Tuning a nanobody against an ArnR1-like winged helix protein

The target was an ArnR1-like winged helix-turn-helix domain-containing protein from a Candidatus Bathyarchaeota archaeon.

Target sequence: MSRGVRRKTILPETAEVFYKGRWIKASEIVPERVPKTKIEEARNEIVRRVISEIQSSSESSLTRPELIKICEDVSKERGLKRRVNYRFLLERGILGRLKGTRRYFLTEKAKEIYPELFAS

Starting nanobody, numbered sequentially along the chain: QVQLQESGGGLVQAGGSLRLSCAASGSTSGIVLRGWYRQAPGKQRELLASILFNGNANYADSVKDRFTISRDNAKNTVYLQINSLKPEDTAVYYCNSIANRGMPDVYEYWGQGTQVTVSS

The predicted pose of the binder on its target:
């Protein structure tokens, strides 16, 4: 008795699978995790808010608690069960951390990727 | 790599004005933020104004009606215009720069400071 679809196999949406004693369509299987596009949409909104907040901040930067708050707010607004981790901002080069601190600054790469967010 | 040199400090009567300058030299292409701070005897260093690489400026509430940050990119120089000076503005004024030298970290650089003394 199979509990789910194998990771190596992608079933067509019209395919039927046996699940919990019934045949159901593959399209009726709800993913156990949030789809990547929903997470990416949340990440894009986080980027927009981070850039906006830094541009209006007297220190032109954000602390770690401020980053976490933005991620929490966007995650809740979009119905995600877990907070999106802010570390993608560092991994993509949008923010740089001042070494030895928990303060984060915009990079020029942020403008290269999101030039519309820096237009005046 | 980045050296900062302040100038323009001195003795001024209350109600007067000064323009401070901060010239940057060395590896300046990665500078993402420039700022002005001050420190009076027995007090913590405080941020006054900052300017992002796109020209967006931010100010501390205590000074935003009297101080103006500006820049000349051709000279790699930032300025702080300080107007309507009061004796409580007496301090050492420092310029600061945040530079990205490689992901994911940014680095902080300070000038040596310039004394501003406001007499009655």
């Amino acid at each position: 008795m199979s509990r789910g679809v194998r990771r190596k196999t992608i079933l067509p949406e019209t395919a039927e699978v046996f699940y919990k004693g019934r045949w159901i369509k593959a399209s009726e299987i709800v993913p156990e995790r949030v789809p990547k596009t929903k997470i990416e949409e949340a990440r894009n909104e986080i980027v927009r808010r981070v850039i906006s907040e830094i541009q209006s901040s007297s220190e032109s930067s954000l602390t770690r608690p401020e980053l976490i708050k933005i991620c929490e707010d966007v995650s809740k607004e979009r119905g995600l069960k877990r907070r999106v981790n802010y570390r993608f901002l560092l991994e993509r080069g949008i923010l740089g951390r001042l070494k030895g601190t928990r303060r984060y600054f915009l990079t020029e790469k942020a403008k290269e990727i999101y030039p519309e967010l820096f237009a005046s | 790599q980045v050296q900062l040199q302040e100038s323009g400090g001195g003795l001024v009567q209350a109600g007067g004005s000064l323009r401070l300058s901060c010239a940057a030299s060395g590896s300046t292409s990665g500078i993402v933020l420039r700022g002005w701070y001050r420190q009076a005897p027995g007090k913590q260093r405080e941020l006054l104004a900052s300017i992002l690489f796109n020209g967006n400026a931010n100010y501390a509430d205590s000074v935003k009606d009297r101080f103006t940050i500006s820049r000349d990119n051709a000279k790699n120089t930032v300025y702080l215009q300080i107007n309507s000076l009061k004796p409580e503005d007496t301090a050492v004024y420092y310029c600061n720069s945040i530079a990205n030298r490689g992901m994911p970290d940014v680095y902080e650089y300070w000038g040596q400071g310039t004394q501003v003394t406001v007499s009655s």

Every structure and binding outcome here is a prediction from modeled complexes, not a measurement.

In the first round, N56D+Y107N severely hindered predicted binding, leaving no reliable pose. The binder's N56, in CDR2, had rested against target Q55 and hydrogen-bonded to its backbone, while Y107 in CDR3 only grazed target L98. Aspartate lacks asparagine's hydrogen-bond donor, a possible cause, but the two substitutions were not separated.

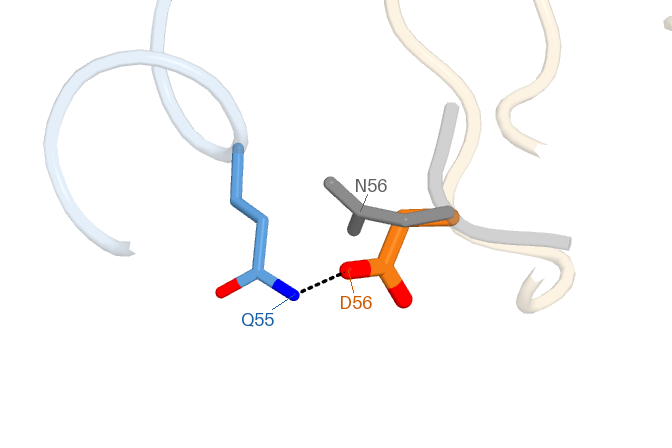
N56D beside target Q55, with the old side chain in gray, the new one in orange and target residues in blue. The close-ups each come from a single predicted structure, whose polar contacts are dashed; the text counts only contacts that most of the models share.

The model estimated that E108P, in the binder's CDR3, diminished binding relative to the starting design, still the running best. Proline touched target L98 just as glutamate had, but the binder's F53 lost contact with target L106 and E108. Proline's rigid backbone may have shifted how the nanobody sat.

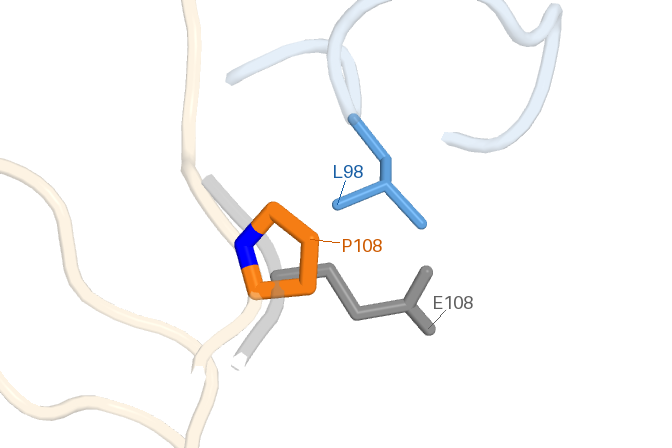
The binder's E108P beside target L98.

With F53I in CDR2, predicted affinity fell steeply, and the model could not place the binder with confidence. F53 had nestled among target L106, T107, E108, K111 and F118. A shorter, branched isoleucine probably could not cover that patch as a flat aromatic ring did.

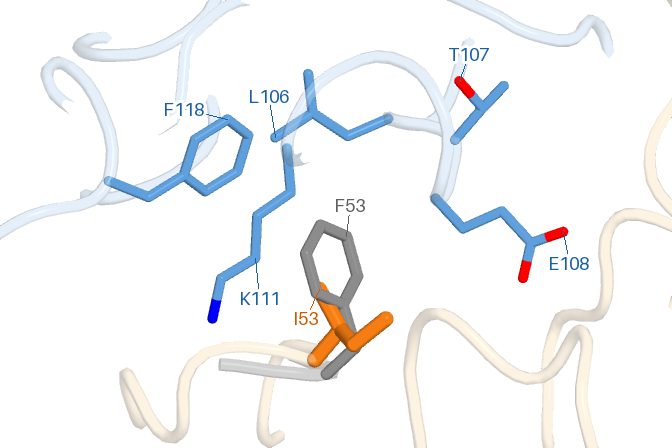
F53I with target L106, T107, E108, K111 and F118.

S29V+F53L was also a major hindrance to modeled binding, with no dependable pose. The binder's S29, in CDR1, had only brushed target E108, so suspicion fell on the loss of the F53 ring, though the valine could have contributed.

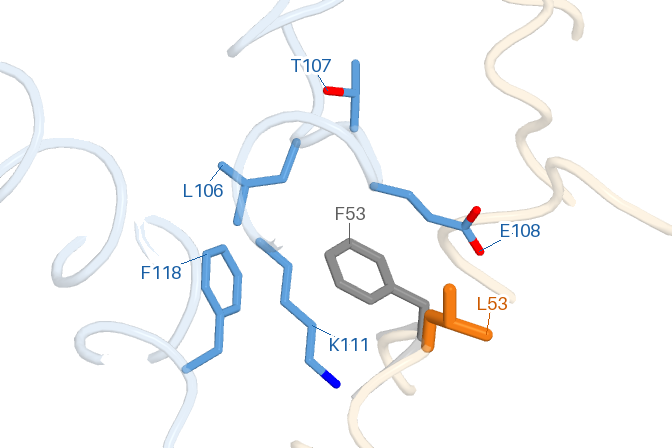
F53L, overlaid on the earlier pose, with target L106, T107, E108, K111 and F118.

By the model's estimate, S50Y sharply reduced binding, and the complex became uncertain. The binder's small CDR2 serine had hydrogen-bonded to S60 in a target loop. Tyrosine also carries a hydroxyl, but on a ring that was probably too bulky here.

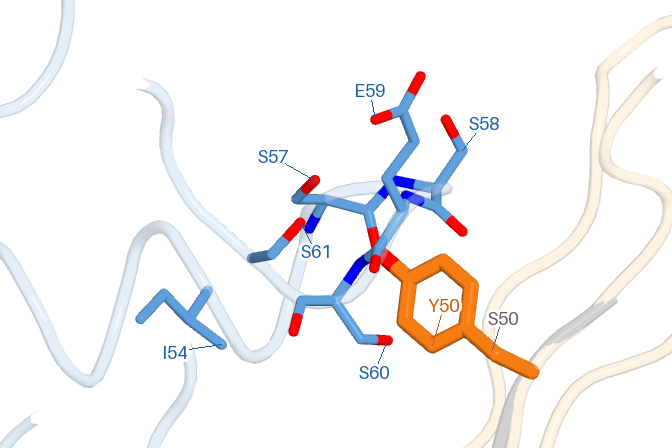
S50Y, overlaid on the earlier pose, with target I54 and the stretch from S57 to S61.

When I98W+V106M went into CDR3, computed affinity plunged and no convincing pose emerged. The binder's I98 had leaned on target F105, while V106 lay against target G96, L98 and F105 and paired its backbone with R97. Either larger side chain might have crowded these target strands.

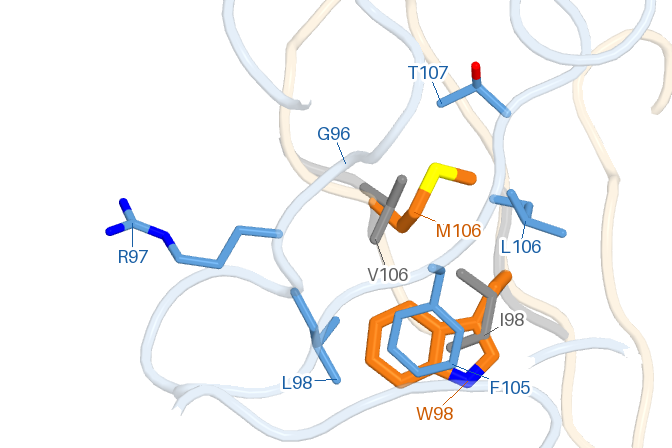
V106M and I98W, overlaid on the earlier pose, with target G96 to L98 and F105 to T107.

S50Q+M103F was predicted to hinder binding badly. The binder's Q50 kept the hydrogen bond to target S60 and pressed against E59 and S60, while F103 in CDR3 reached target L90 and E91 as well as G93, which methionine had touched. However, the binder's L52 came away from target S60. The added bulk may have displaced CDR2, though neither substitution could be singled out.

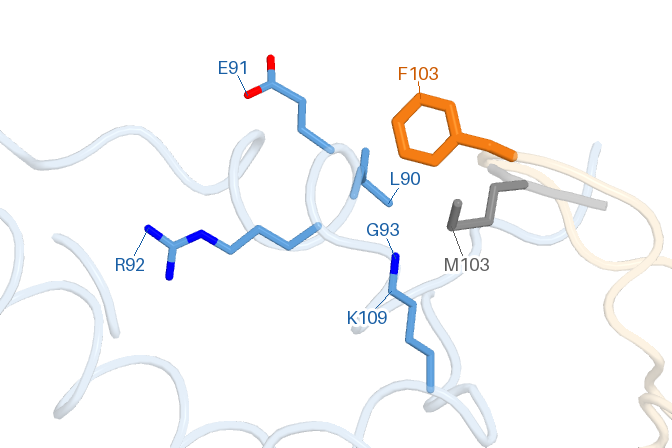
M103F with target L90, E91, R92, G93 and K109.

The model estimated a large drop in binding for I98L. The binder's new leucine kept target F105 and added target L98, and its V32 picked up target E108. But in CDR2, L52 lost target S60, and F53 lost target L106 and E108. Merely moving a side-chain branch seemed enough to unsettle the neighboring loop.

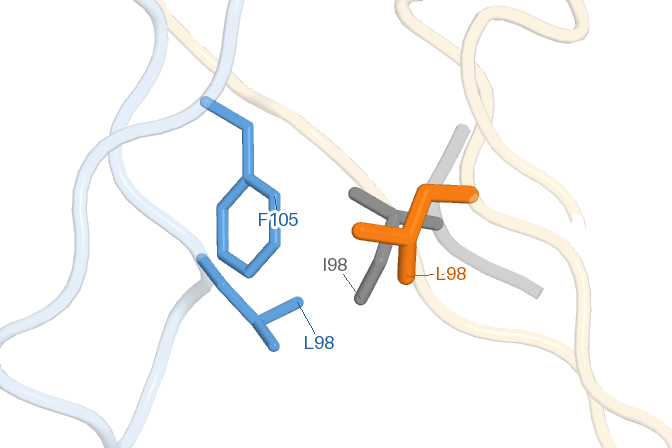
The binder's I98L with target L98 and F105.

With L52Q+E108P in the binder, expected affinity fell far, and no pose was trustworthy. L52 had sat against target Q55 and S60, and the binder's E108 against target L98. The proline alone had been predicted to cost less, suggesting that a polar side chain at 52 added to the damage.

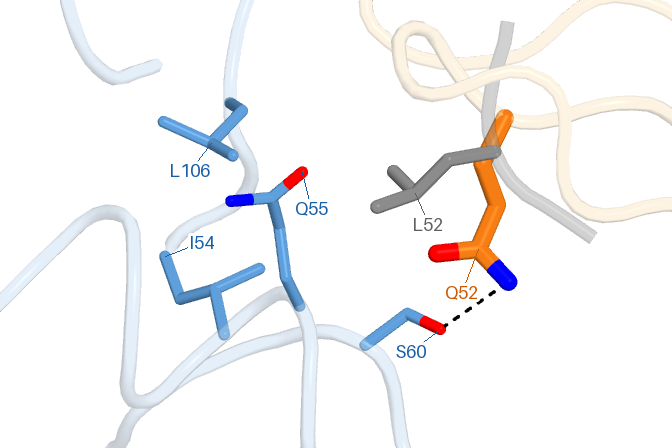
L52Q with target I54, Q55, S60 and L106.

S50N was roughly binding-neutral in the prediction. The binder's asparagine preserved the hydrogen bond to target S60 and added another to the backbone of target S58. A compact polar residue apparently fitted, but the extra bond brought no clear benefit, and serine stayed.

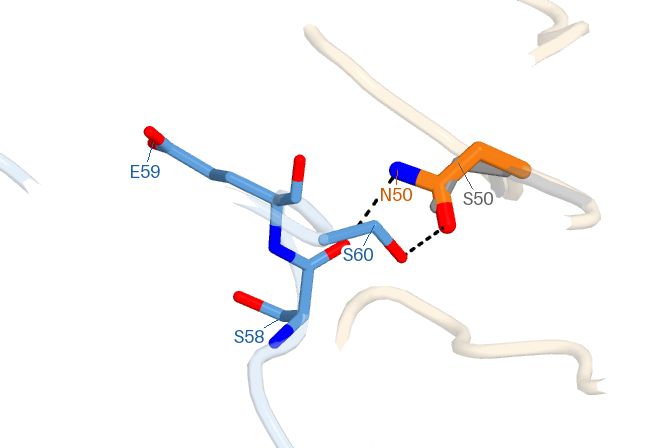
S50N with target S58, E59 and S60.

The model estimated that N54S, in CDR2, boosted binding, and this variant became the running best. The binder's asparagine had hydrogen-bonded to target Q55 and touched F118, whereas serine kept only the F118 contact. The contacts did not explain the gain, though a smaller residue may have eased the fit beside the binder's F53.

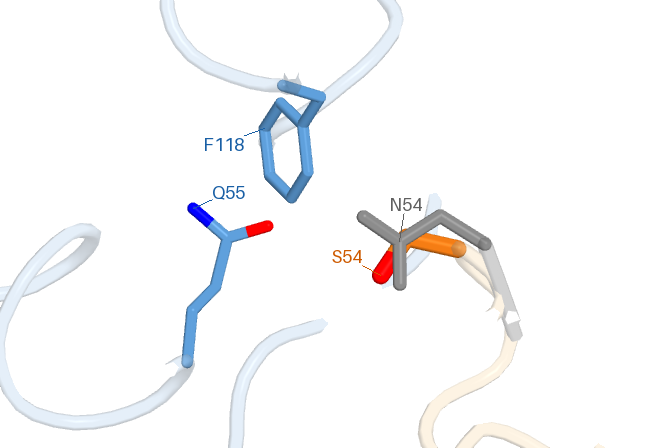
N54S with target Q55 and F118.

When V32N+V106Q was added to the new running best, predicted affinity dropped dramatically and the binder found no clear position. Its V32, in CDR1, had rested on target T107, and V106 on target G96, L98 and F105. Both substitutions put polar amides where small nonpolar groups had fitted, so either could have been responsible.

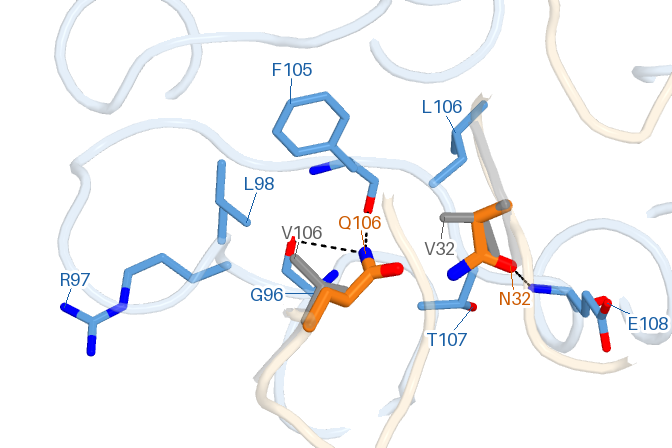
V106Q and V32N with target G96 to L98 and F105 to E108.

I31V+P104L greatly hindered computed binding, again without a reliable pose. The binder's I31, in CDR1, had hardly reached target E108, but P104 in CDR3 had touched target L90 and formed a backbone hydrogen bond with R97. Proline may have held the loop in shape for that pairing, although its replacement was not tested alone.

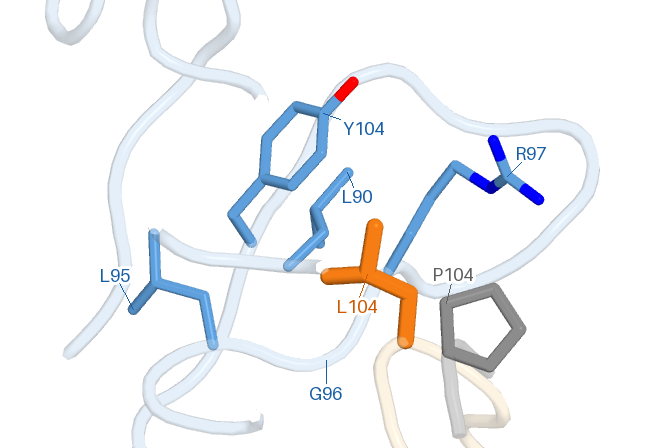
P104L, overlaid on the earlier pose, with target L90, L95, G96, R97 and Y104.

The model put binding much lower for Y59D+I98A and could not settle on a complex. The binder's Y59, in CDR2, had only skimmed target S58, while I98 had met target F105. Alanine probably left a gap at that ring, but the new charge at 59 may also have mattered.

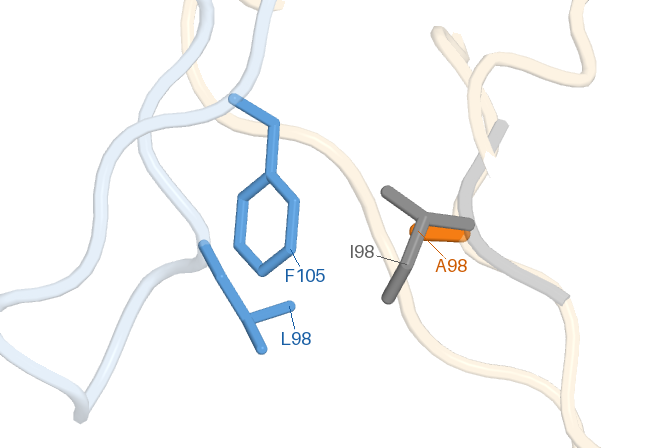
I98A, overlaid on the earlier pose, with target L98 and F105.

With F53Y, predicted affinity fell. The binder's tyrosine retained target T107, E108, K111 and F118 and gained a hydrogen bond to the T107 backbone, but lost L106. Elsewhere, the binder's V32 reached target E108 and its N100 reached T107. The hydroxyl may have kept the ring from seating fully, at a cost the new contacts did not repay.

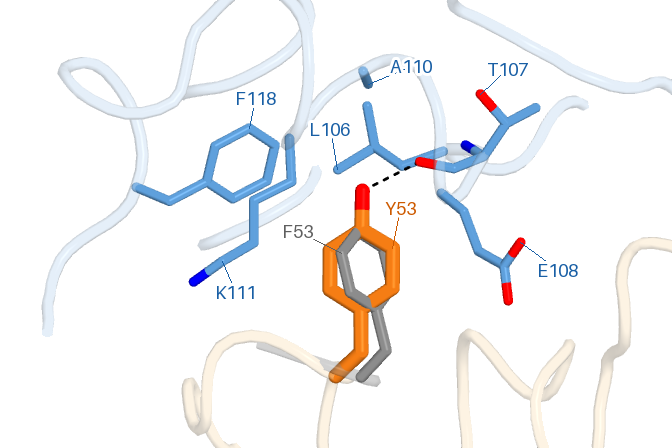
F53Y with target L106, T107, E108, A110, K111 and F118.

I31E+L52A strongly hindered modeled binding. The binder's residue 31 remained at the fringe of target E108, now with a like charge, while alanine at 52 held none of leucine's contacts with target I54, Q55 and S60. The binder's V106 gained a backbone hydrogen bond to target K99 but lost F105. Losing the leucine looked the likelier cause, though it was not isolated.

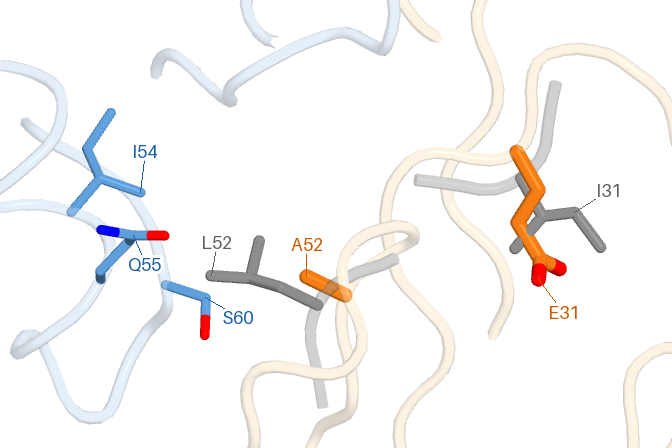
The L52A+I31E variant with target I54, Q55 and S60.

The model estimated that N56R+N100Q boosted binding, and both were carried forward. In the running best, N56 had simply rested against target Q55, whereas arginine hydrogen-bonded to its backbone. In CDR3, Q100 settled against target T107, which the shorter asparagine had scarcely reached. The binder's S50 also gained a bond to the target S58 backbone, while S54 left target F118. Longer reach may have helped at either position, but the credit belonged to the pair.

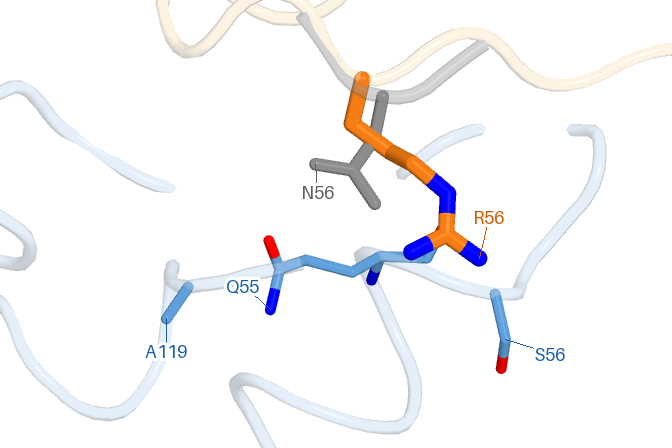
N56R with target Q55, S56 and A119.

The best design overall carried N54S+N56R+N100Q. It had a confidently modeled interface and was predicted to bind far better than the starting nanobody.

Final sequence: QVQLQESGGGLVQAGGSLRLSCAASGSTSGIVLRGWYRQAPGKQRELLASILFSGRANYADSVKDRFTISRDNAKNTVYLQINSLKPEDTAVYYCNSIAQRGMPDVYEYWGQGTQVTVSS

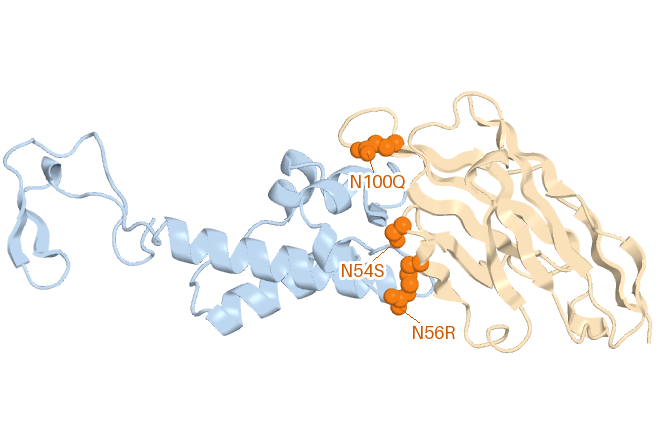
The final complex, with the target in pale blue, the binder in pale orange and the side chains changed from the start as orange spheres.

For this target, the predictions favored a closely fitted nonpolar core. That meant phenylalanine at binder position 53, against target L106, T107, E108, K111 and F118, and isoleucine at 98, against target F105. Even conservative replacements at these positions lowered predicted binding. The binder's V32, L52, P104 and V106 also looked worth keeping, although they were changed only in pairs. In the final model, P104 and V106 paired their backbones with target R97, and the binder's D105, never varied, formed a salt bridge with it.

Along target Q55 to S60, the predictions favored hydrogen-bonding side chains of the right size: serine or asparagine at binder position 50 and serine at 54, alongside the untested N58, which bonded to several residues there. Arginine at 56 and glutamine at 100 were favored together. They argued against bulk at 50, proline at the binder's 108, and substitutions that added local contacts while loosening the hold of L52 or F53.